Q: A phenylalanine stands out at one end of a greasy helical stretch in the target, serine O-acetyltransferase from Vibrio. How does an 87-residue minibinder meet that surface?

The target sequence is: MKSILQIIRLSLSMLFTGDPSKLLEKRIILMRLYRSINLDWFARKVQRQIYRKHHCDISRKAQIGHGFSVGHAVSIVIGGEAVIGDNVIIFQNVTLGGPHKDRTGMPTIGNNVIIYSGAVAVGDITIGDNVMIGANAVVTKDVPADTVVVGHNRFVQKSSMR

The starting binder is: MSKKKKDDDDEDEEEQKEVIKKLEKNPELKEVLKEVKKLLKKKMKGFNDEGKRQIRKNAFFILRIALKILKKFEKGDDDDDDDDDDD

A model of the two together, with the target as the first chain:
Amino acid sequence: MKSILQIIRLSLSMLFTGDPSKLLEKRIILMRLYRSINLDWFARKVQRQIYRKHHCDISRKAQIGHGFSVGHAVSIVIGGEAVIGDNVIIFQNVTLGGPHKDRTGMPTIGNNVIIYSGAVAVGDITIGDNVMIGANAVVTKDVPADTVVVGHNRFVQKSSMR
Amino acid sequence: MSKKKKDDDDEDEEEQKEVIKKLEKNPELKEVLKEVKKLLKKKMKGFNDEGKRQIRKNAFFILRIALKILKKFEKGDDDDDDDDDDD
């Protein structure tokens, strides 16, 4: 009953939510609420709405904590085995996924993490609390808590790429 | 002409009243519905008649889903999928 009341209140608030980022955040919460009361069909329908209306591919099976927020709600991918802690901020064009057919597992992300636009985190890795992941960073290894992951320029001559 | 449209609008209003009556049998839902009615009345003041009608339709679609969820919990049935994706 308590979760049904939350679903009603959230769904109705979405009727008057114009900001796309706020609307996506509410749809993610709604999707998780449906999952929490074992209503997978409804969660799947919300997942399709997220894809169609926000152009984001966010699995209903992903575990996402409280205080999740999105900057520029477009082109975000979150796989179904991803685990995301509390107070995480994700910007546009971020991928949290697993990507190899012959590998399983997706990132586990701690609390108070900021993931800037275009960053990619893949594989069975742990990203600690209070981490900042810089724009376009590619993260394929565990990240200790309280660190900053930066993207780096690397210049390669076209003649050496044979 | 527009005769069939008017008959459909009357049937929609009667269905909406029926859904509200069924939900109001639950005391916690009745209190939420009172707050919803206040919110809708306040927020719809700036909309034209078509906008108000669309908001009301969407709001009652949400309430029909809530009633469907309550019915599933009372029976304990698994969800039978139906690929009807109209919003």

A: That residue is the target's Phe16. The binder's second and third helices lie along the stretch from Met1 to Phe16, and the third also reaches the target's Ile37, Leu39 and Phe42. All structures and binding effects here are computed estimates that experiments would have to confirm. Each design is compared with the best so far, called the reference.

Q: The binder's Leu40, in helix 2, rests against target Phe16. What happens to binding with Leu40 to Ala?

A: It likely falls sharply, and no reliable bound arrangement emerges. Alanine is probably too short to cover the aromatic ring. The start remains the reference.

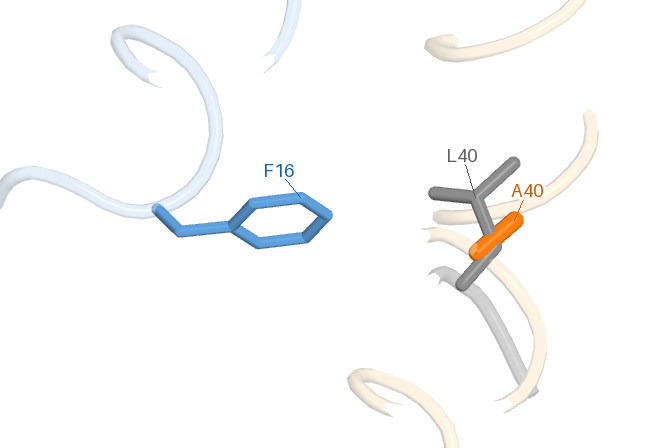
Leu40 to Ala beside target Phe16, with the old side chain gray, the new one orange and the target residue blue. In every panel, a dashed line is a polar contact in that particular model; the text goes by what most predictions agree on, which may be fewer bonds.

Q: Asp80, in the binder's acidic tail, has no lasting target contact. Should I worry about swapping Asp80 to Glu?

A: No, it seems to leave predicted binding alone. Glutamate keeps the charge and finds no steady partner either, so the reference stands.

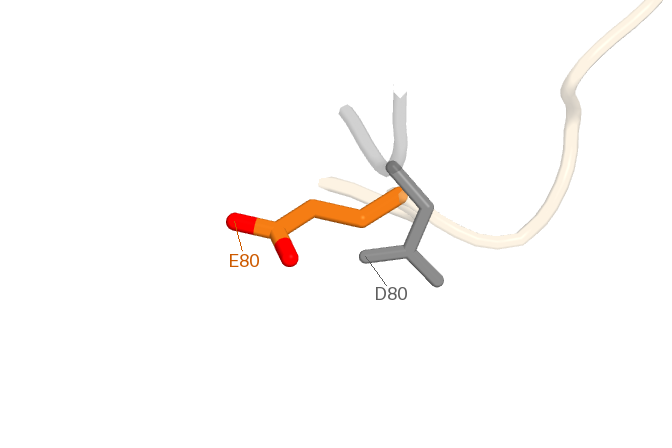
Asp80 to Glu, with no target residue near enough to draw.

Q: In helix 3, Ile62 sits against the target's Ser11, Leu12 and Leu15, and Leu70 against its Ile4. If the reference acquires Ile62 to Thr and Leu70 to Met, which way does binding move?

A: Downward, most likely, so neither is kept. Thr62 holds only Ser11, and Met70 just grazes Ile4. A smaller, polar threonine plausibly suits those leucines poorly, though either swap could be responsible.

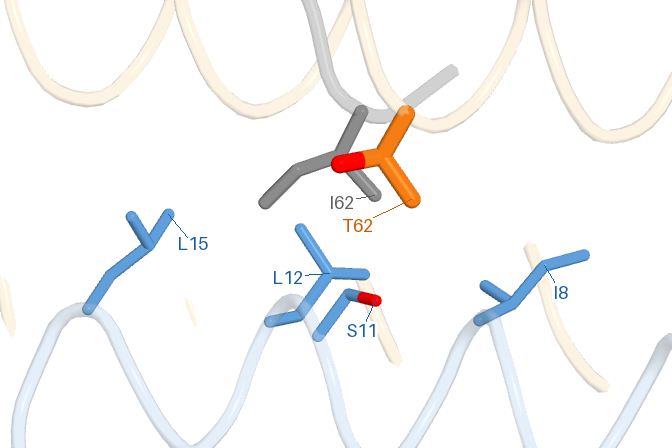
Ile62 to Thr with target Ile8, Ser11, Leu12 and Leu15.

Q: Also in helix 3, Ile55 meets target Phe16, while Ala59 brushes target Leu12 and Leu15. With Ile55 to Val and Ala59 to Arg, is predicted binding weaker or stronger?

A: Much weaker, most likely, with no convincing placement on the target. Arginine may force bulk and charge against the leucines, and valine may cover Phe16 less well. Their effects can't be separated, and both are dropped.

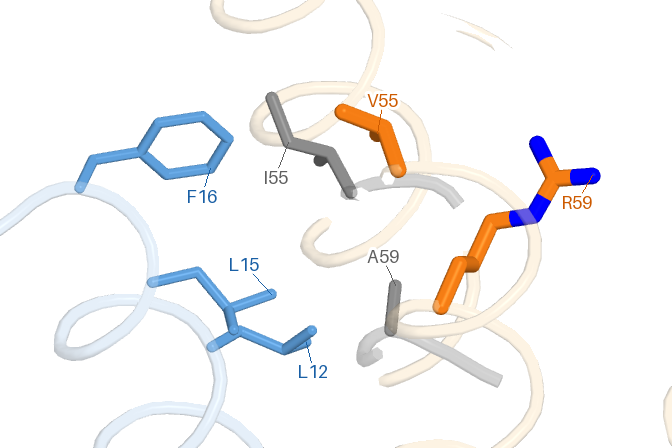
Ile55 to Val and Ala59 to Arg, overlaid on the earlier pose, with target Leu12, Leu15 and Phe16.

Q: Ile69, in helix 3, contacts the target's Ile4, Leu39 and Phe42. What does Ile69 to Leu do to binding?

A: It likely goes down, so the reference stays. Leucine keeps Ile4 and Leu39 but trades Phe42 for target Ile7. Although the size is unchanged, the different branching may steer it away from a useful aromatic contact.

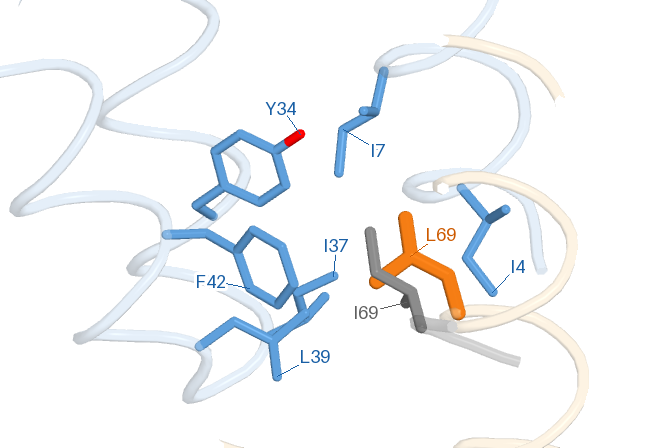
Ile69 to Leu among target residues including Ile4, Ile7, Leu39 and Phe42.

Q: Take that same Ile69 to Ala, along with Asp79 to Pro at a tail position with no steady contact. Is there cause for concern?

A: No, binding is predicted to improve, and this design becomes the reference. Ala69 touches only target Phe42, and Pro79 has no steady partner. A small side chain may let the helix settle more comfortably, but this pair alone doesn't show which swap helps.

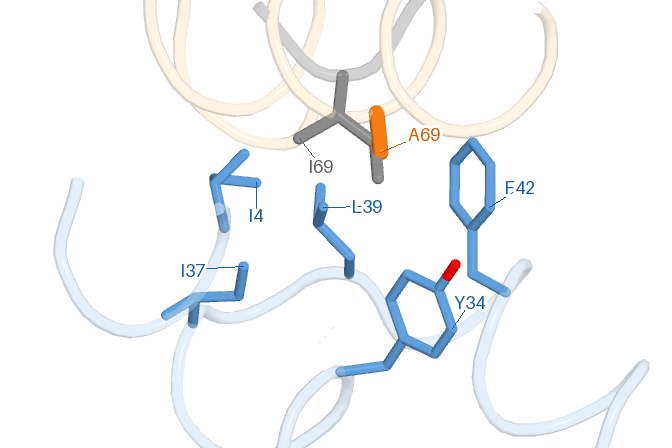
Ile69 to Ala among target residues including Ile4, Leu39 and Phe42.

Q: Glu35, in helix 2, forms a salt bridge with target Arg9, and Ile55 leans on target Phe16. Supposing Glu35 goes to Ile and Ile55 to Leu, where does binding head?

A: Steeply downward, most likely, and no dependable complex is modelled. Isoleucine cannot pair with arginine's charge, and leucine may fit Phe16 differently. Either could matter, and neither carries forward.

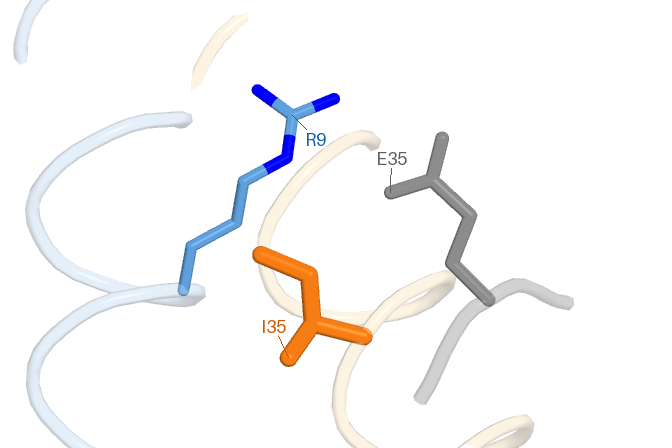
Glu35 to Ile, overlaid on the earlier pose, with target Arg9.

Q: Phe73, late in helix 3, lies against target Ile37. Would Phe73 to Leu make predicted binding weaker or stronger?

A: Stronger, most likely, and it joins the reference. Leu73 keeps Ile37 and adds the target's Ile4 and Leu39, suggesting that it fits between them better than a rigid ring. Elsewhere, binder Val32 and Leu63 gain target Ile8, while binder Asn26 leaves target Met1 and Val32 eases off target Arg9.

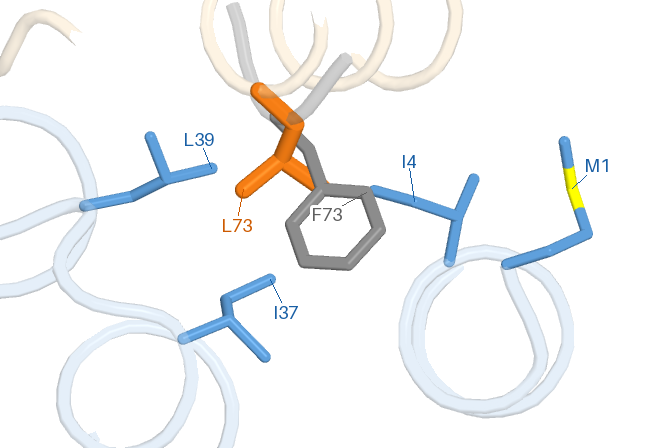
Phe73 to Leu with target Met1, Ile4, Ile37 and Leu39.

Q: The tail's Asp84 only skims target Lys45. What happens to binding with Asp84 to His?

A: It likely stays put. Histidine makes no lasting contact, so that glancing encounter probably contributes little. The reference keeps aspartate.

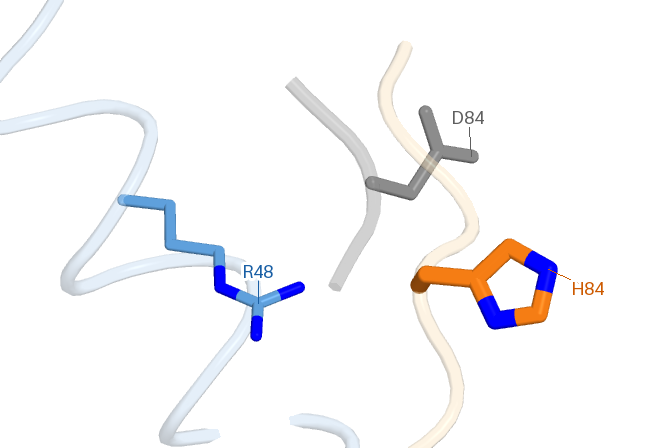
Asp84 to His, with the old binder overlaid on the new pose, near target Arg48.

Q: Leu63, in helix 3, now touches target Ile8. Should Leu63 to Arg worry me?

A: Yes, binding is predicted to worsen greatly, and the swap is discarded. With no trustworthy bound structure, the reason is an inference: a long, charged side chain would be costly to bury beside isoleucine.

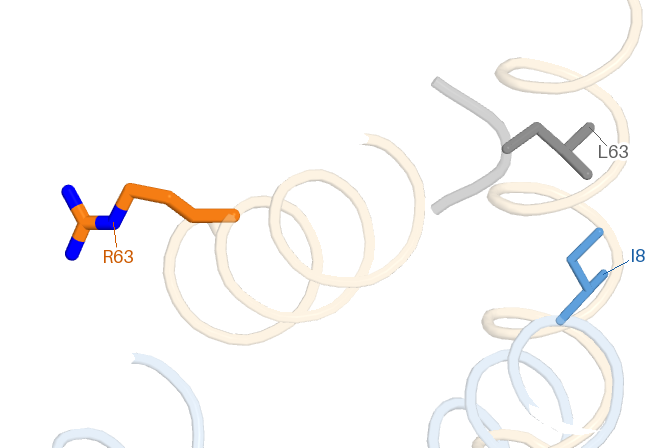
Leu63 to Arg, overlaid on the earlier pose, with target Ile8.

Q: Ala69 rests on target Phe42. If the reference takes Ala69 to Leu, which direction does binding move?

A: Far downward, most likely, so alanine stays. Leucine again meets the target's Ile4, Ile7 and Leu39 instead of Phe42. Binder Lys68 also loses Phe42, and binder Val32 and Leu63 lose target Ile8. Leucine seems to disturb the seating of the helices, even while touching more residues itself.

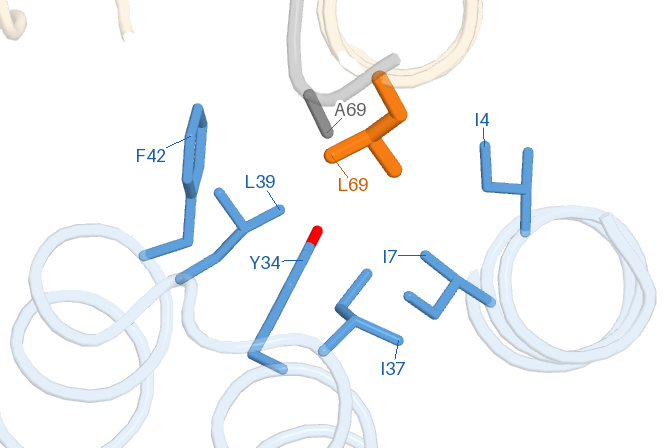
Ala69 to Leu among target residues including Ile4, Ile7, Leu39 and Phe42.

Q: Ala66, in helix 3, sits against target Ile8. With Ala66 to Gly, is computed binding weaker or stronger than for the reference?

A: Stronger, most likely, making this design the new reference. Gly66 only brushes the target's Ile4 and Ile8. The binder's own Leu39 replaces its Leu40 against target Phe16, and binder Val32 and Leu63 lose Ile8. These contacts don't readily explain the gain. Glycine usually destabilizes helices, but here it might leave room for a better fit.

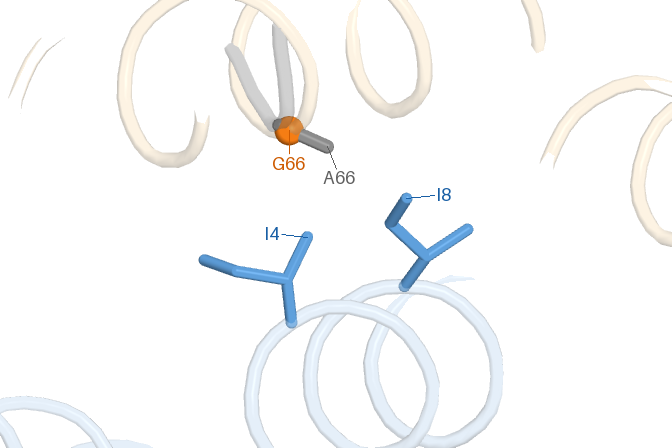
Ala66 to Gly with target Ile4 and Ile8.

Q: In helix 3, Leu70 now contacts target Met1 and Ile4, and Lys72 grazes target Leu39 and Phe42. What becomes of binding with Leu70 to Ile plus Lys72 to Val?

A: It likely holds level, and the reference is unchanged. Ile70 keeps the same partners and Val72 settles onto Leu39 and Phe42, but binder Leu73 loses target Ile37. The gains and losses may cancel.

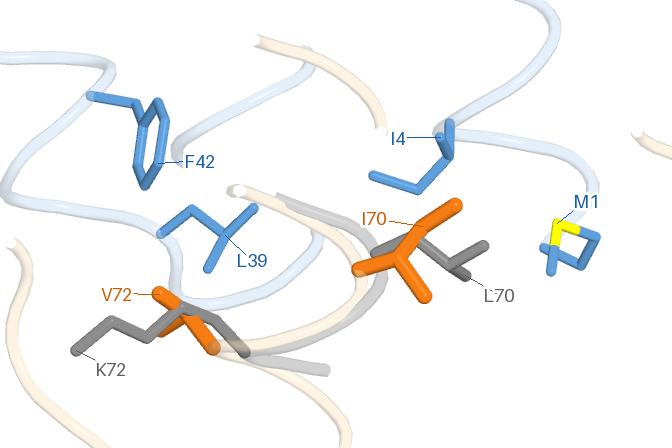
Leu70 to Ile and Lys72 to Val with target Met1, Ile4, Leu39 and Phe42.

Q: Val32, in helix 2, lightly touches the target's Leu5, Ile8 and Arg9. Should I be uneasy about Val32 to Phe together with Leu70 to Ile, next to target Met1 and Ile4?

A: No, the pair is expected to enhance binding, and both enter the reference. Phe32 presses against Leu5, Ile8 and Arg9, while Ile70 keeps Met1 and Ile4. Binder Ile62 gains Ile8, binder Leu40 takes target Phe16 back from its neighbour Leu39, and binder Leu73 loses target Ile37. The ring plausibly fills space that valine leaves open, though no design tests it alone.

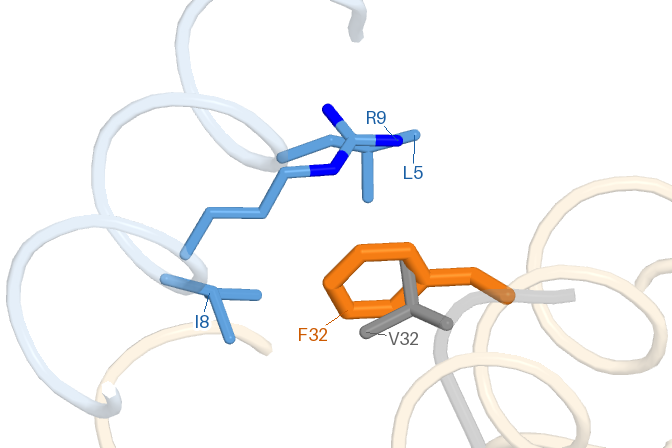
Val32 to Phe with target Leu5, Ile8 and Arg9.

Q: Asn58, in helix 3, lies against target Leu15. Would Asn58 to Lys make the expected binding weaker or stronger?

A: Probably neither; the two designs are predicted to be roughly equal. Lysine also rests on Leu15, perhaps using its carbon chain while its charge stays in water. Asparagine is retained.

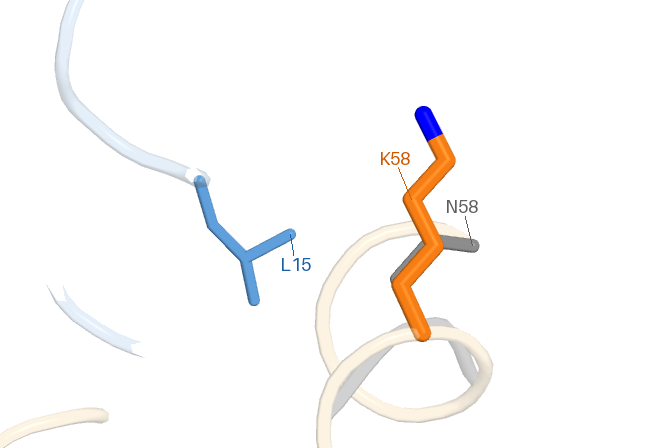
Asn58 to Lys with target Leu15.

Q: Which design comes out best overall?

A: The one carrying Val32 to Phe, Ala66 to Gly, Ile69 to Ala, Leu70 to Ile, Phe73 to Leu and Asp79 to Pro. It is predicted to bind far better than the start, with a confidently modelled interface.

Its sequence is: MSKKKKDDDDEDEEEQKEVIKKLEKNPELKEFLKEVKKLLKKKMKGFNDEGKRQIRKNAFFILRIGLKAIKKLEKGDDPDDDDDDDD

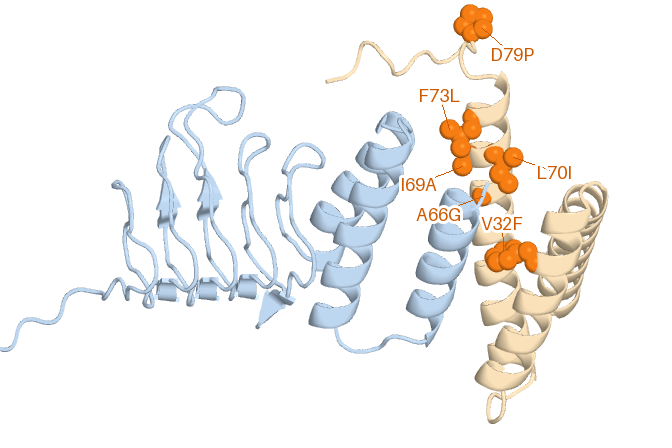
The whole final complex, with the target pale blue, the binder pale orange and the side chains that differ from the start as orange spheres.

Q: So what does this target want from a binder?

A: The predictions favor a hydrophobic face on two helices, with size matched to each position. On helix 2, that means an aromatic Phe32 over the target's Leu5, Ile8 and Arg9, an acidic Glu35 paired with that arginine, and Val36 on target Leu12. The binder's Leu40, Lys43 and Ile55 gather around target Phe16, and its Ile62 spans the target's Ile8, Ser11, Leu12 and Leu15.

Farther along helix 3, they favor small residues at 66 and 69, with Ile65, Ala69 and Lys72 meeting target Phe42. The aliphatic Ile70 and Leu73 cover the target's Met1, Ile4 and Leu39. In the final model the tail's Asp83 touches target Trp41 and its Asp86 pairs with target Arg44, although the tail swaps at 80 and 84 make little difference.

The predictions argue against alanine at binder position 40, arginine at 63 and leucine at 69. Less certainly, because those swaps come in pairs, they also disfavor arginine at 59, a polar residue at 62, replacing Ile55 and giving up the Glu35 salt bridge.